# Minibinder interface with an Acinetobacter FAS1-like dehydratase domain

The target was a FAS1-like dehydratase domain-containing protein from Acinetobacter, possibly a single domain of it. Its binding site spanned strands bearing both nonpolar and charged side chains, the loops beside them, and a proline-rich stretch with a short helix.

Target sequence: MNNFEAWIGKKEVYHDVCNDKPIGMMQALLNQYGQPIDELPLLFHWLYFLPVVNQSELAEDGHPHKGSFLPPIPFPKRMWAGGRLKFHAPIRVNQQLRRESEILNVEFKQGRSGDLYFVTVQHSIFADDVLAIVEEHDIVYREATSNLQNKGSTQASEKPKAPERSELPAKNYSYKKSYPVTTPTLFRYSALTFNGHKIHYDRSYCTQIEGYPGLVVHGPLLATLLLHFLTQEYPDKQVESFEFRAVKPVFDFNEFYVCGDIQEQDGELWIEHVDGQTAMQAKVSFK

Starting binder sequence: GITPETLRKERVDASKEFGRINSDPIWRFLMQEFMNEFEDALQALEAGEGGPTDEQLERLAARFRADLAEFMAEAEEDKRRRQ

Here is the predicted structure of the unmutated complex.
């Protein structure tokens, strides 16, 4: 009998300050360095409340050991599956930050591709005691793949045929932007978020342990790109809510576009592989 | 007839309908995994010599519809149990 459901309702509180240095560094990653900053750009709140532990407290995958706040699920594959955010008020440089977190759900499922656990965490973020962001964060833990998948992961020469564009559903593009990802891109984002997960920088670990064909681009980086380009293209729109989900991984060797289909009161945003397939899908609403 | 295009449209339509009737993020994630599995199977057929045959597409379509029906029933049973 697993007892990971005992973590439901567990709470924690962390404090931080909205320093401008992480903002400037993230701007550099986005080719925006040197622009004046008063208001924290959307999703830059993920640069705060970092998971600082000693090196000796890191697990084999590079994450901190589980079990203090997150349940100690023994499945080795972890991913940020998606989330739902509401933006209630702006966060400004130098404000005092408080994050109140709660485990909303821990659920086991026997899926078609094996066993998994879902963990949903709510974060409420206050800036100078004003509620600024409420977010729900979906984490999926999966069992290790079988020995048969290890054989598949070594077939680096095999190349899937991209679907022809005429066979994909038609899409409307208000904009379609390129953002080339390189290994320094991944390093910088891992450093900015203090994220030690080896899938972002350790190619042997990716291919041999987690079975990926290359380094994985961070889901939160992709989500940040979605809102970054939206705010560049539509600077007068104010985002009220943002909901996203991972569809397929993006690897360091992939080319992709950051896309939006924007209407008066809402929009759809997505990360699109160069072959037309969706890697991340999102919805946004405006005030 | 059944073509890769009509199967992909059927997948999109099914995804939209499921999203309309089920707001549970767990079941939405599971639906996305199911649809990725179907897409992978279709791409494997398209990568074969000469592309997919009509018989291959018909078998995939039949399997997709059967598996989708089972998935939808399981999701609905889970929703009912939680009430």
């Amino acid at each position: 009998m697993n007892n990971f459901e005992a973590w439901i309702g567990k709470k924690e509180v962390y404090h931080d300050v909205c320093n401008d240095k992480p903002i400037g560094m993230m701007q550099a990653l986005l080719n925006q360095y040197g622009q004046p900053i008063d208001e924290l750009p959307l999703l830059f709140h993920w640069l705060y409340f970092l998971p600082v532990v000693n090196q000796s407290e890191l697990a084999e995958d590079g994450h901190p050991h589980k079990g203090s706040f997150l349940p100690p699920i023994p499945f080795p594959k972890r991913m940020w599956a998606g989330g739902r955010l509401k933006f209630h008020a702006p966060i400004r440089v130098n404000q005092q930050l408080r994050r109140e977190s709660e485990i909303l759900n821990v659920e086991f499922k026997q899926g078609r591709s094996g066993d998994l656990y879902f963990v949903t965490v709510q974060h409420s973020i206050f800036a100078d005691d004003v509620l600024a962001i409420v977010e729900e964060h979906d984490i999926v833990y999966r069992e290790a793949t079988s020995n048969l998948q290890n054989k598949g992961s070594t077939q680096a020469s095999e190349k899937p045929k991209a679907p022809e564009r005429s066979e994909l559903p038609a899409k409307n593009y208000s904009y379609k932007k390129s953002y080339p990802v390189t290994t320094p891109t991944l390093f910088r984002y891992s450093a900015l978020t203090f994220n030690g997960h080896k899938i972002h920088y350790d190619r042997s670990y990716c291919t041999q342990i987690e079975g990926y064909p290359g380094l994985v681009v961070h889901g939160p980086l992709l989500a940040t790109l979605l809102l970054h380009f939206l705010t560049q293209e539509y600077p007068d729109k104010q985002v009220e809510s943002f909901e996203f989900r991972a569809v397929k991984p993006v690897f360091d060797f992939n080319e992709f576009y950051v896309c939006g289909d924007i209407q008066e009161q809402d929009g759809e945003l997505w990360i699109e592989h160069v072959d037309g397939q969706t890697a991340m899908q999102a919805k946004v609403s405006f005030k | 007839g059944i073509t890769p295009e009509t199967l992909r449209k059927e997948r999109v339509d099914a995804s939209k309908e499921f999203g309309r009737i089920n707001s549970d993020p767990i079941w939405r994630f599971l639906m996305q995994e199911f649809m990725n599995e179907f897409e992978d199977a279709l791409q494997a057929l398209e990568a074969g010599e000469g592309g997919p045959t009509d018989e291959q597409l018909e078998r995939l379509a039949a399997r997709f519809r059967a598996d989708l029906a089972e998935f939808m029933a399981e999701a609905e049973e889970d929703k009912r149990r939680r009430q």

The binder had three helices, with helix 2 lying across the strands. Each round made one swap in the current lead, the best design up to that point. All structures and outcomes came from computed predictions of the complex, not from measurements.

## The strands and their neighbouring loops

Round 1 swapped Glu37Tyr in helix 2, which was predicted to make the binder looser than the starting design. The glutamate had formed a salt bridge with target Arg112, whereas the tyrosine only rested against it. Binder Arg8 also lost its bridge to target Glu167. An acid probably suited this basic loop better than a bulky neutral ring, and Glu37 stayed.

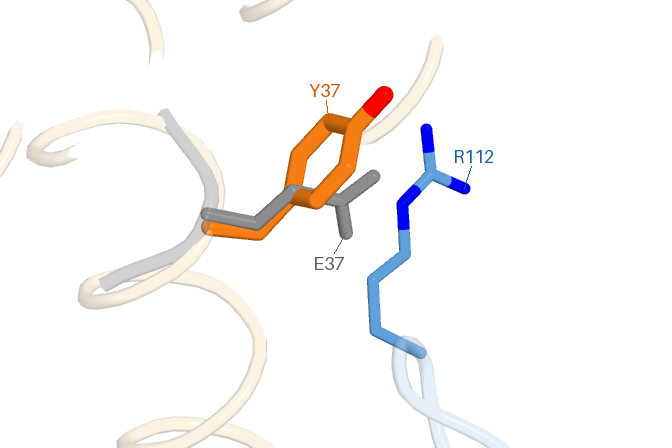
Glu37Tyr beside target Arg112, with the old side chain in gray, the new one in orange and the target in blue. These views use one predicted model apiece and draw its polar contacts as dashes; the discussion ignores those that don't recur across predictions.

In round 2, the Ile26Met variant was modelled as a better binder than the start and became the current lead. Both side chains lay against target Glu107, Lys109 and Phe118, so the flexible, unbranched methionine may simply have fitted that surface more comfortably. Target Lys109 also changed salt-bridge partners, from binder Asp78 to Glu74, leaving the cause of the gain uncertain.

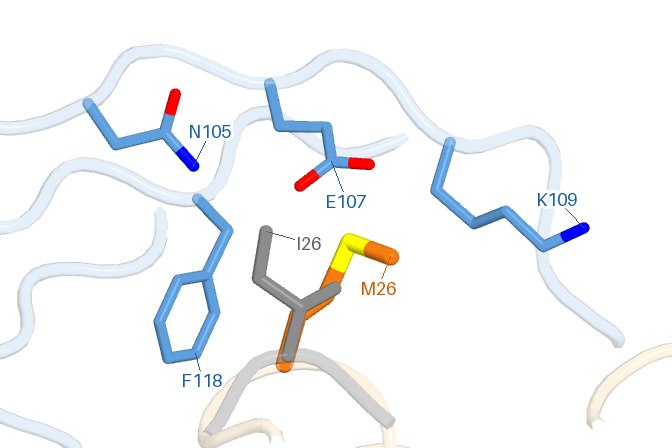
Ile26Met with target Glu107, Lys109 and Phe118.

With Glu46Asp in round 3, predicted recognition of the target continued unaltered. At the end of helix 2, the glutamate had only grazed target Pro163, while the shorter aspartate hydrogen-bonded to target Ser166. The new bond brought no evident benefit, and the swap was not kept.

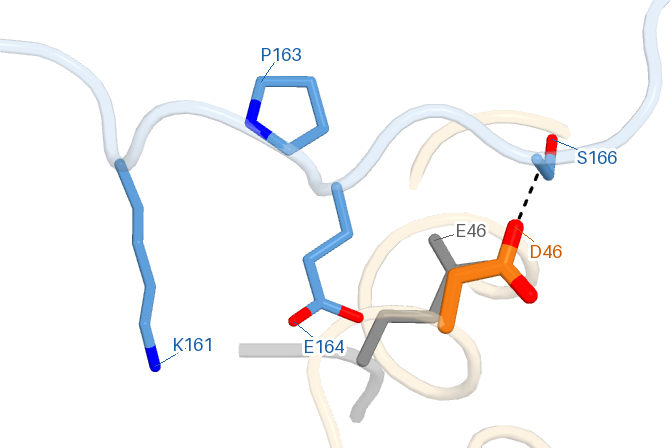
Glu46Asp with target Pro163 and Ser166.

With Gly19Asp in place in round 4, the binder was predicted to outperform the current lead. The glycine in helix 1 had made no lasting target contact, but the aspartate formed a salt bridge with target Arg245. That charge pair was the likely reason, although replacing glycine can also steady a helix. Asp19 was carried forward with Met26.

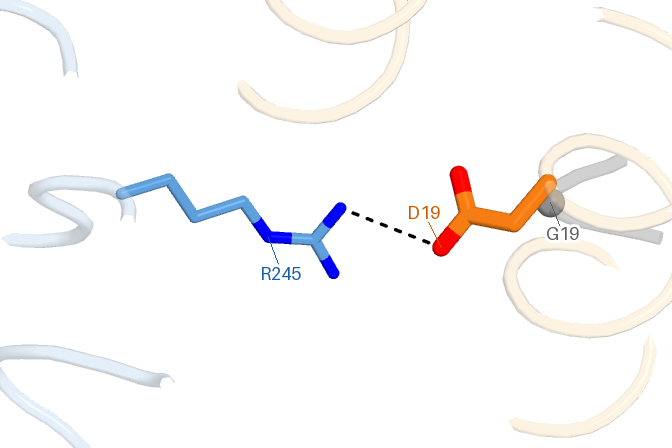
Gly19Asp with target Arg245.

Glu33Tyr, in round 5, was expected to make the binder far looser than the current lead and was dropped. Midway along helix 2, the glutamate had formed a salt bridge with target Arg142. The tyrosine hydrogen-bonded to that arginine and touched target Ser113, apparently a poor substitute for the charge. Nearby, target Arg112 left binder Phe34 and Glu37 and paired with binder Glu70.

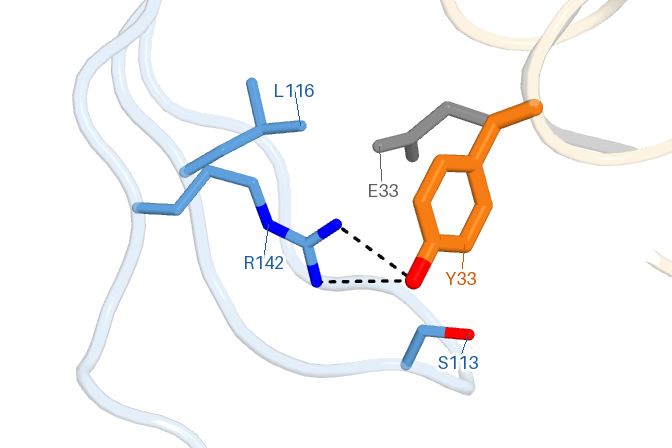
Glu33Tyr with target Ser113, Leu116 and Arg142.

The Asn36Asp variant of round 6 was computed to be a worse binder than the current lead, so Asn36 stayed. The asparagine had hydrogen-bonded to the backbone of target Val247 and leaned on target Lys248, while the aspartate hardly reached Val247. The two side chains are similar in shape, which pointed to the loss of the amide's hydrogen-bond donor as the likely cause.

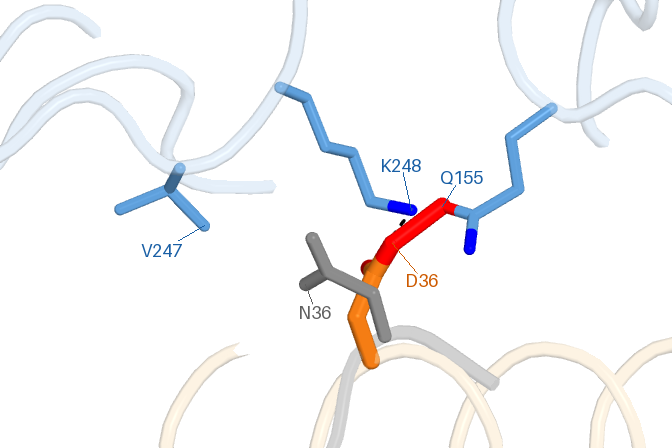
Asn36Asp with target Val247 and Lys248.

## The proline-rich stretch

After Glu5Asn in round 7, recognition of the target was predicted to stay about the same. Near the start of helix 1, a salt bridge to target Arg165 gave way to hydrogen bonds with the backbone of target Ser166 and Glu167. The polar contacts seemed to trade evenly, and the current lead stood.

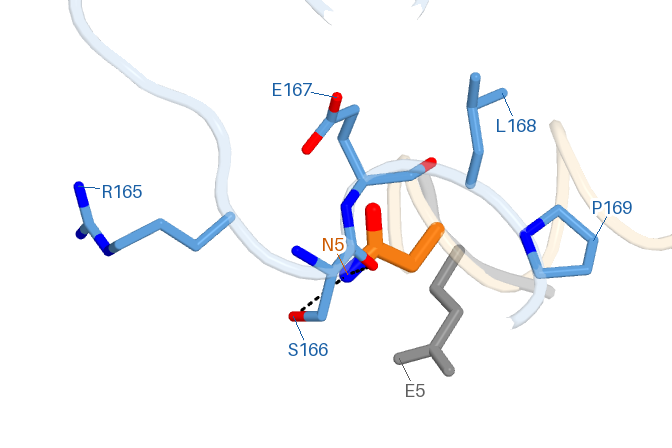
Glu5Asn with target Arg165, Ser166 and Glu167.

Carrying Glu46Val in round 8, the binder matched the current lead in the prediction. The glutamate had rested on target Pro163, whereas the valine only brushed target Glu167. Binder Pro4 and Ala47 gained contact with target Glu167 and Lys161, respectively, without net benefit, and the swap was set aside.

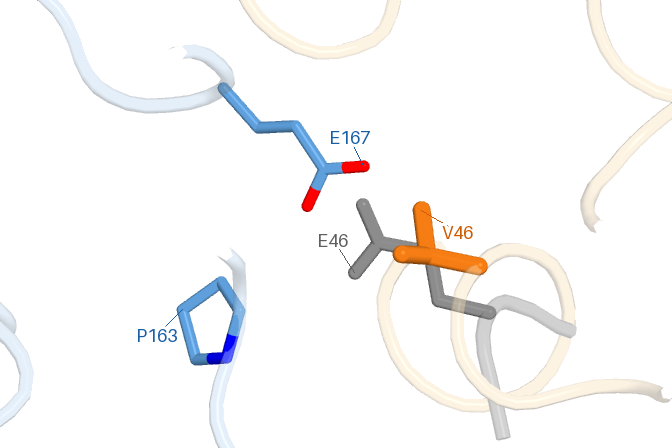
Glu46Val with target Pro163 and Glu167.

## The target's Arg112 loop and adjoining strands

Asp67Tyr in round 9 left predicted binding neither tighter nor looser and was not kept. In helix 3, the aspartate had formed a salt bridge with target Arg112, and the tyrosine kept the contact without the charge. Arg112 parted from binder Phe34 and Glu37 but paired with binder Glu70, which may have compensated.

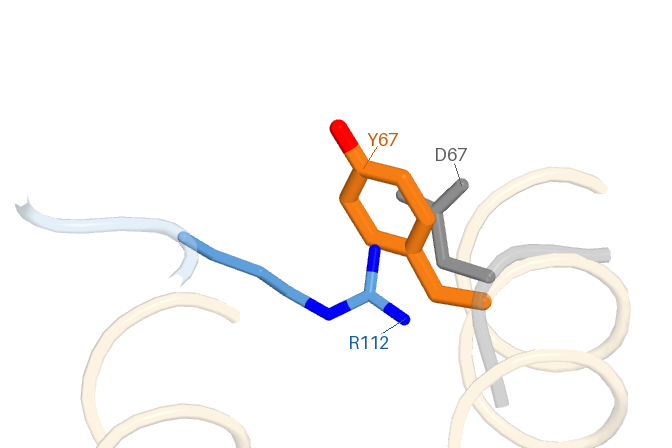
Asp67Tyr with target Arg112.

In round 10, the Glu74Ser variant was modelled as about as good a binder as the current lead. This helix 3 glutamate had bridged to target Lys109, while the short serine found no regular partner. The bridge appeared to contribute little, as is common for charge pairs exposed to water. The current lead was unchanged.

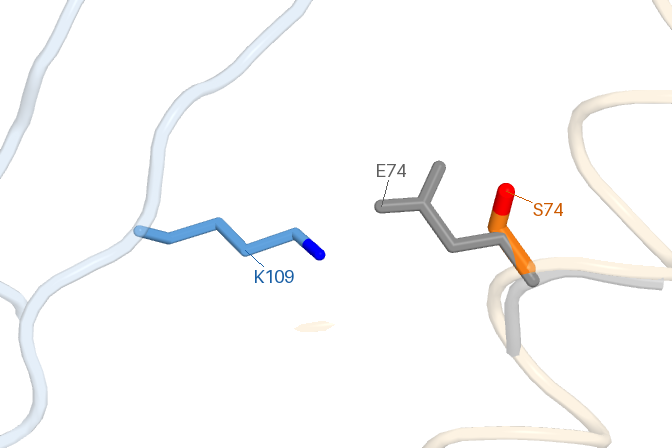
Glu74Ser with target Lys109.

When round 11 made the swap Glu37Asp, computed recognition held level, and the glutamate was retained. The aspartate exchanged the bridge to target Arg112 for a hydrogen bond to target Ser113. Arg112 also lost its contact with binder Phe34 and its bridge to binder Asp67. Read alongside Glu37Tyr, this suggested that an acidic side chain of modest size mattered more here than one particular bridge.

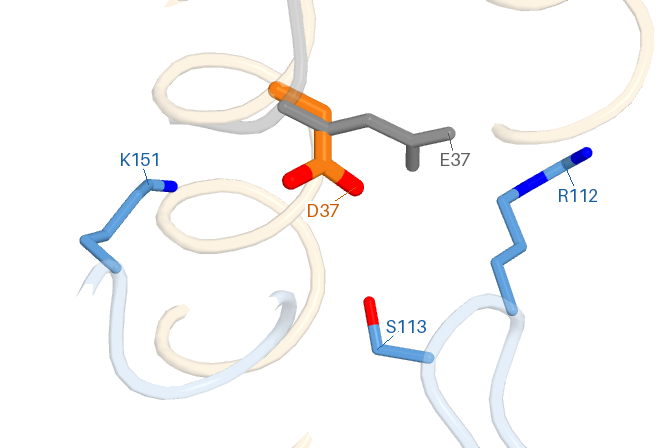
Glu37Asp with target Arg112 and Ser113.

With Phe29Ile in round 12, the binder was predicted to underperform the current lead. From helix 2, the phenylalanine had covered a nonpolar patch of target Met79, Ala81, Phe118 and Val140. The isoleucine kept most of these partners but lost Met79 and met the charged target Asp138. The broad ring probably filled the patch better, and it stayed.

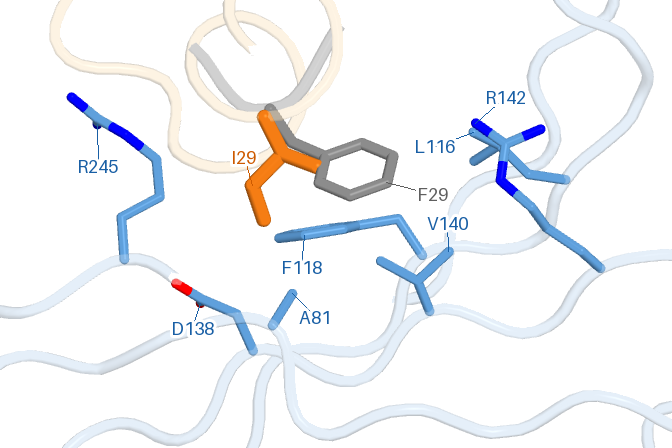
Phe29Ile with target Ala81, Phe118, Asp138 and Val140.

## The proline-rich stretch and target Gln277

Glu46Tyr in round 13 was expected to make the binder neither tighter nor looser and was not adopted. Where the glutamate had lain against target Pro163, the ring only skimmed target Lys161 and Pro163. Aspartate, valine and tyrosine had all fared alike, suggesting that little depended on this side chain.

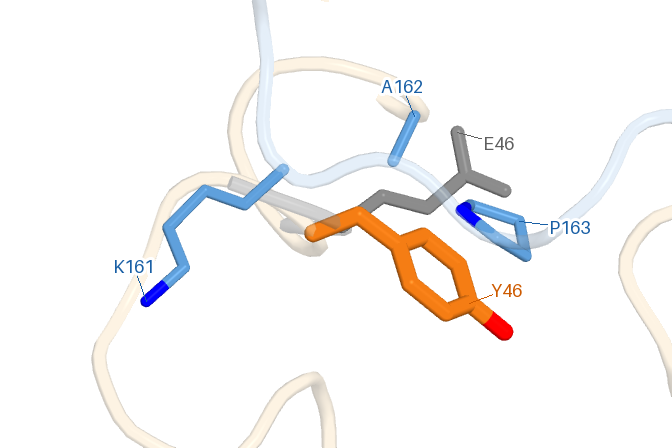
Glu46Tyr with target Lys161 and Pro163.

The Gln43Phe variant of round 14 was predicted to bind about as well as the current lead, which stayed in place. Late in helix 2, the glutamine had scarcely reached target Gln277, and the phenylalanine made similarly faint contact with target Glu164. Neither seemed engaged enough to matter.

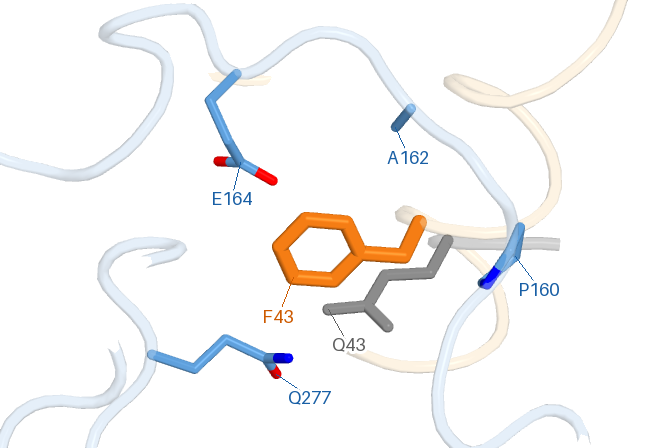
Gln43Phe with target Glu164 and Gln277.

Once Glu5Tyr was made in round 15, predicted recognition of the target improved. The tyrosine gave up the bridge to target Arg165 and lay along target Glu167, Leu168 and Pro169, while binder Pro4 settled against Glu167. Since asparagine had made no difference here, the gain plausibly came from the ring's broad contact with a partly nonpolar surface. Tyr5 joined the current lead.

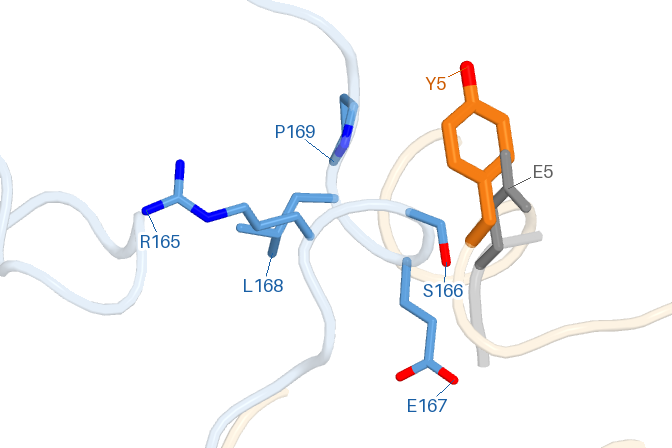
Glu5Tyr with target Arg165, Glu167, Leu168 and Pro169.

With Pro4His in place in round 16, the modelled binder fell short of the current lead, and Pro4 stayed. Both residues sat against target Glu167, so the contacts did not explain the loss. Proline often suits the first turn of a helix and may have helped shape helix 1.

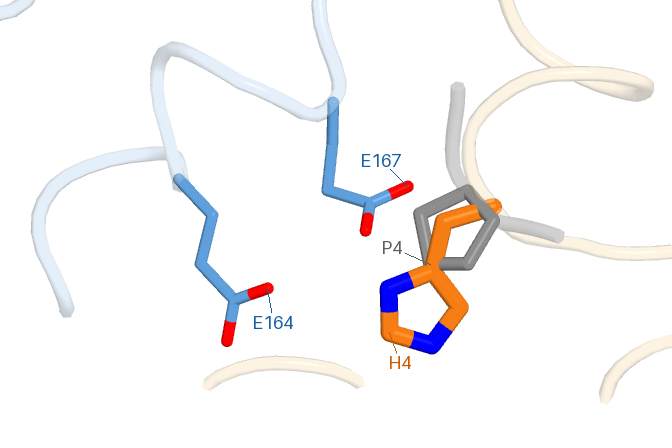
Pro4His with target Glu164 and Glu167.

Glu39Ala in round 17 was predicted to make the binder far looser and was dropped. The helix 2 glutamate had lain against target Gln277 and hydrogen-bonded to it, whereas the alanine had no stable contact. Binder Pro4, Tyr5 and Arg8 also lost touch with target Glu167, Pro169 and Pro163, respectively, and a new hydrogen bond from binder Gln32 to target Arg245 did not compensate. Glu39 may therefore have helped to seat helix 1 as well.

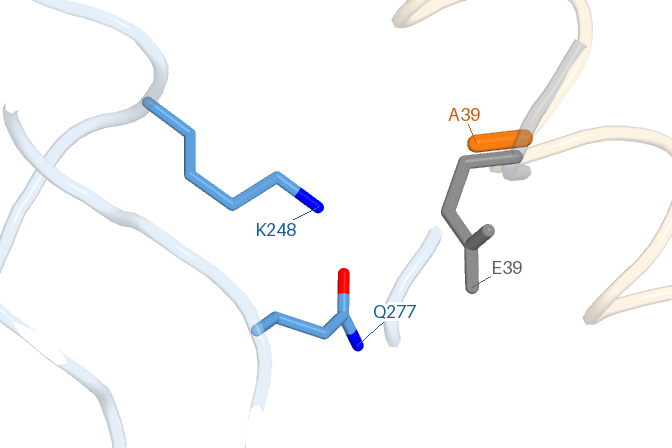
Glu39Ala with target Lys248 and Gln277.

## The whole interface

The best design was the lead from round 15, which combined Glu5Tyr, Gly19Asp and Ile26Met and was predicted to bind far better than the start.

Final binder sequence: GITPYTLRKERVDASKEFDRINSDPMWRFLMQEFMNEFEDALQALEAGEGGPTDEQLERLAARFRADLAEFMAEAEEDKRRRQ

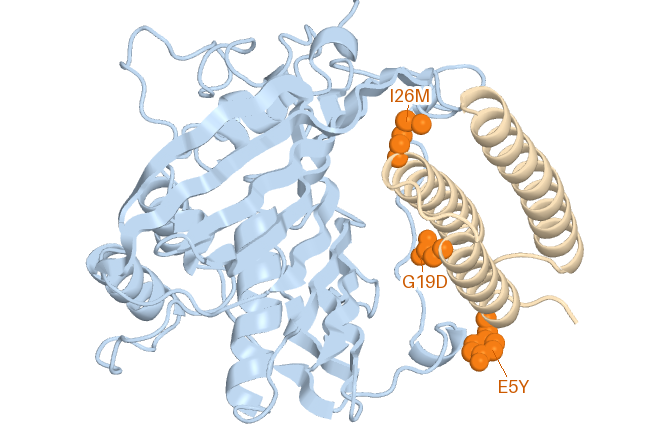
The final complex, with the target in pale blue, the binder in pale orange and the side chains that differ from the start as orange spheres.

The predictions favored an interface carried by binder helix 2, with an aromatic ring at position 29 on the target's nonpolar patch and methionine at 26 beside target Phe118. Further along, they favored an acid at 33 facing target Arg142, an amide at 36 for the backbone of target Val247, either acid at 37, and glutamate at 39 reaching target Gln277. On helix 1, they preferred proline at 4, tyrosine at 5 against target Leu168 and Pro169, and aspartate at 19 opposite target Arg245.

Binder positions 43, 46, 67 and 74 tolerated the swaps tried. The changes to avoid, by these predictions, were above all tyrosine at 33 and alanine at 39, followed by tyrosine at 37, aspartate at 36, isoleucine at 29 and histidine at 4.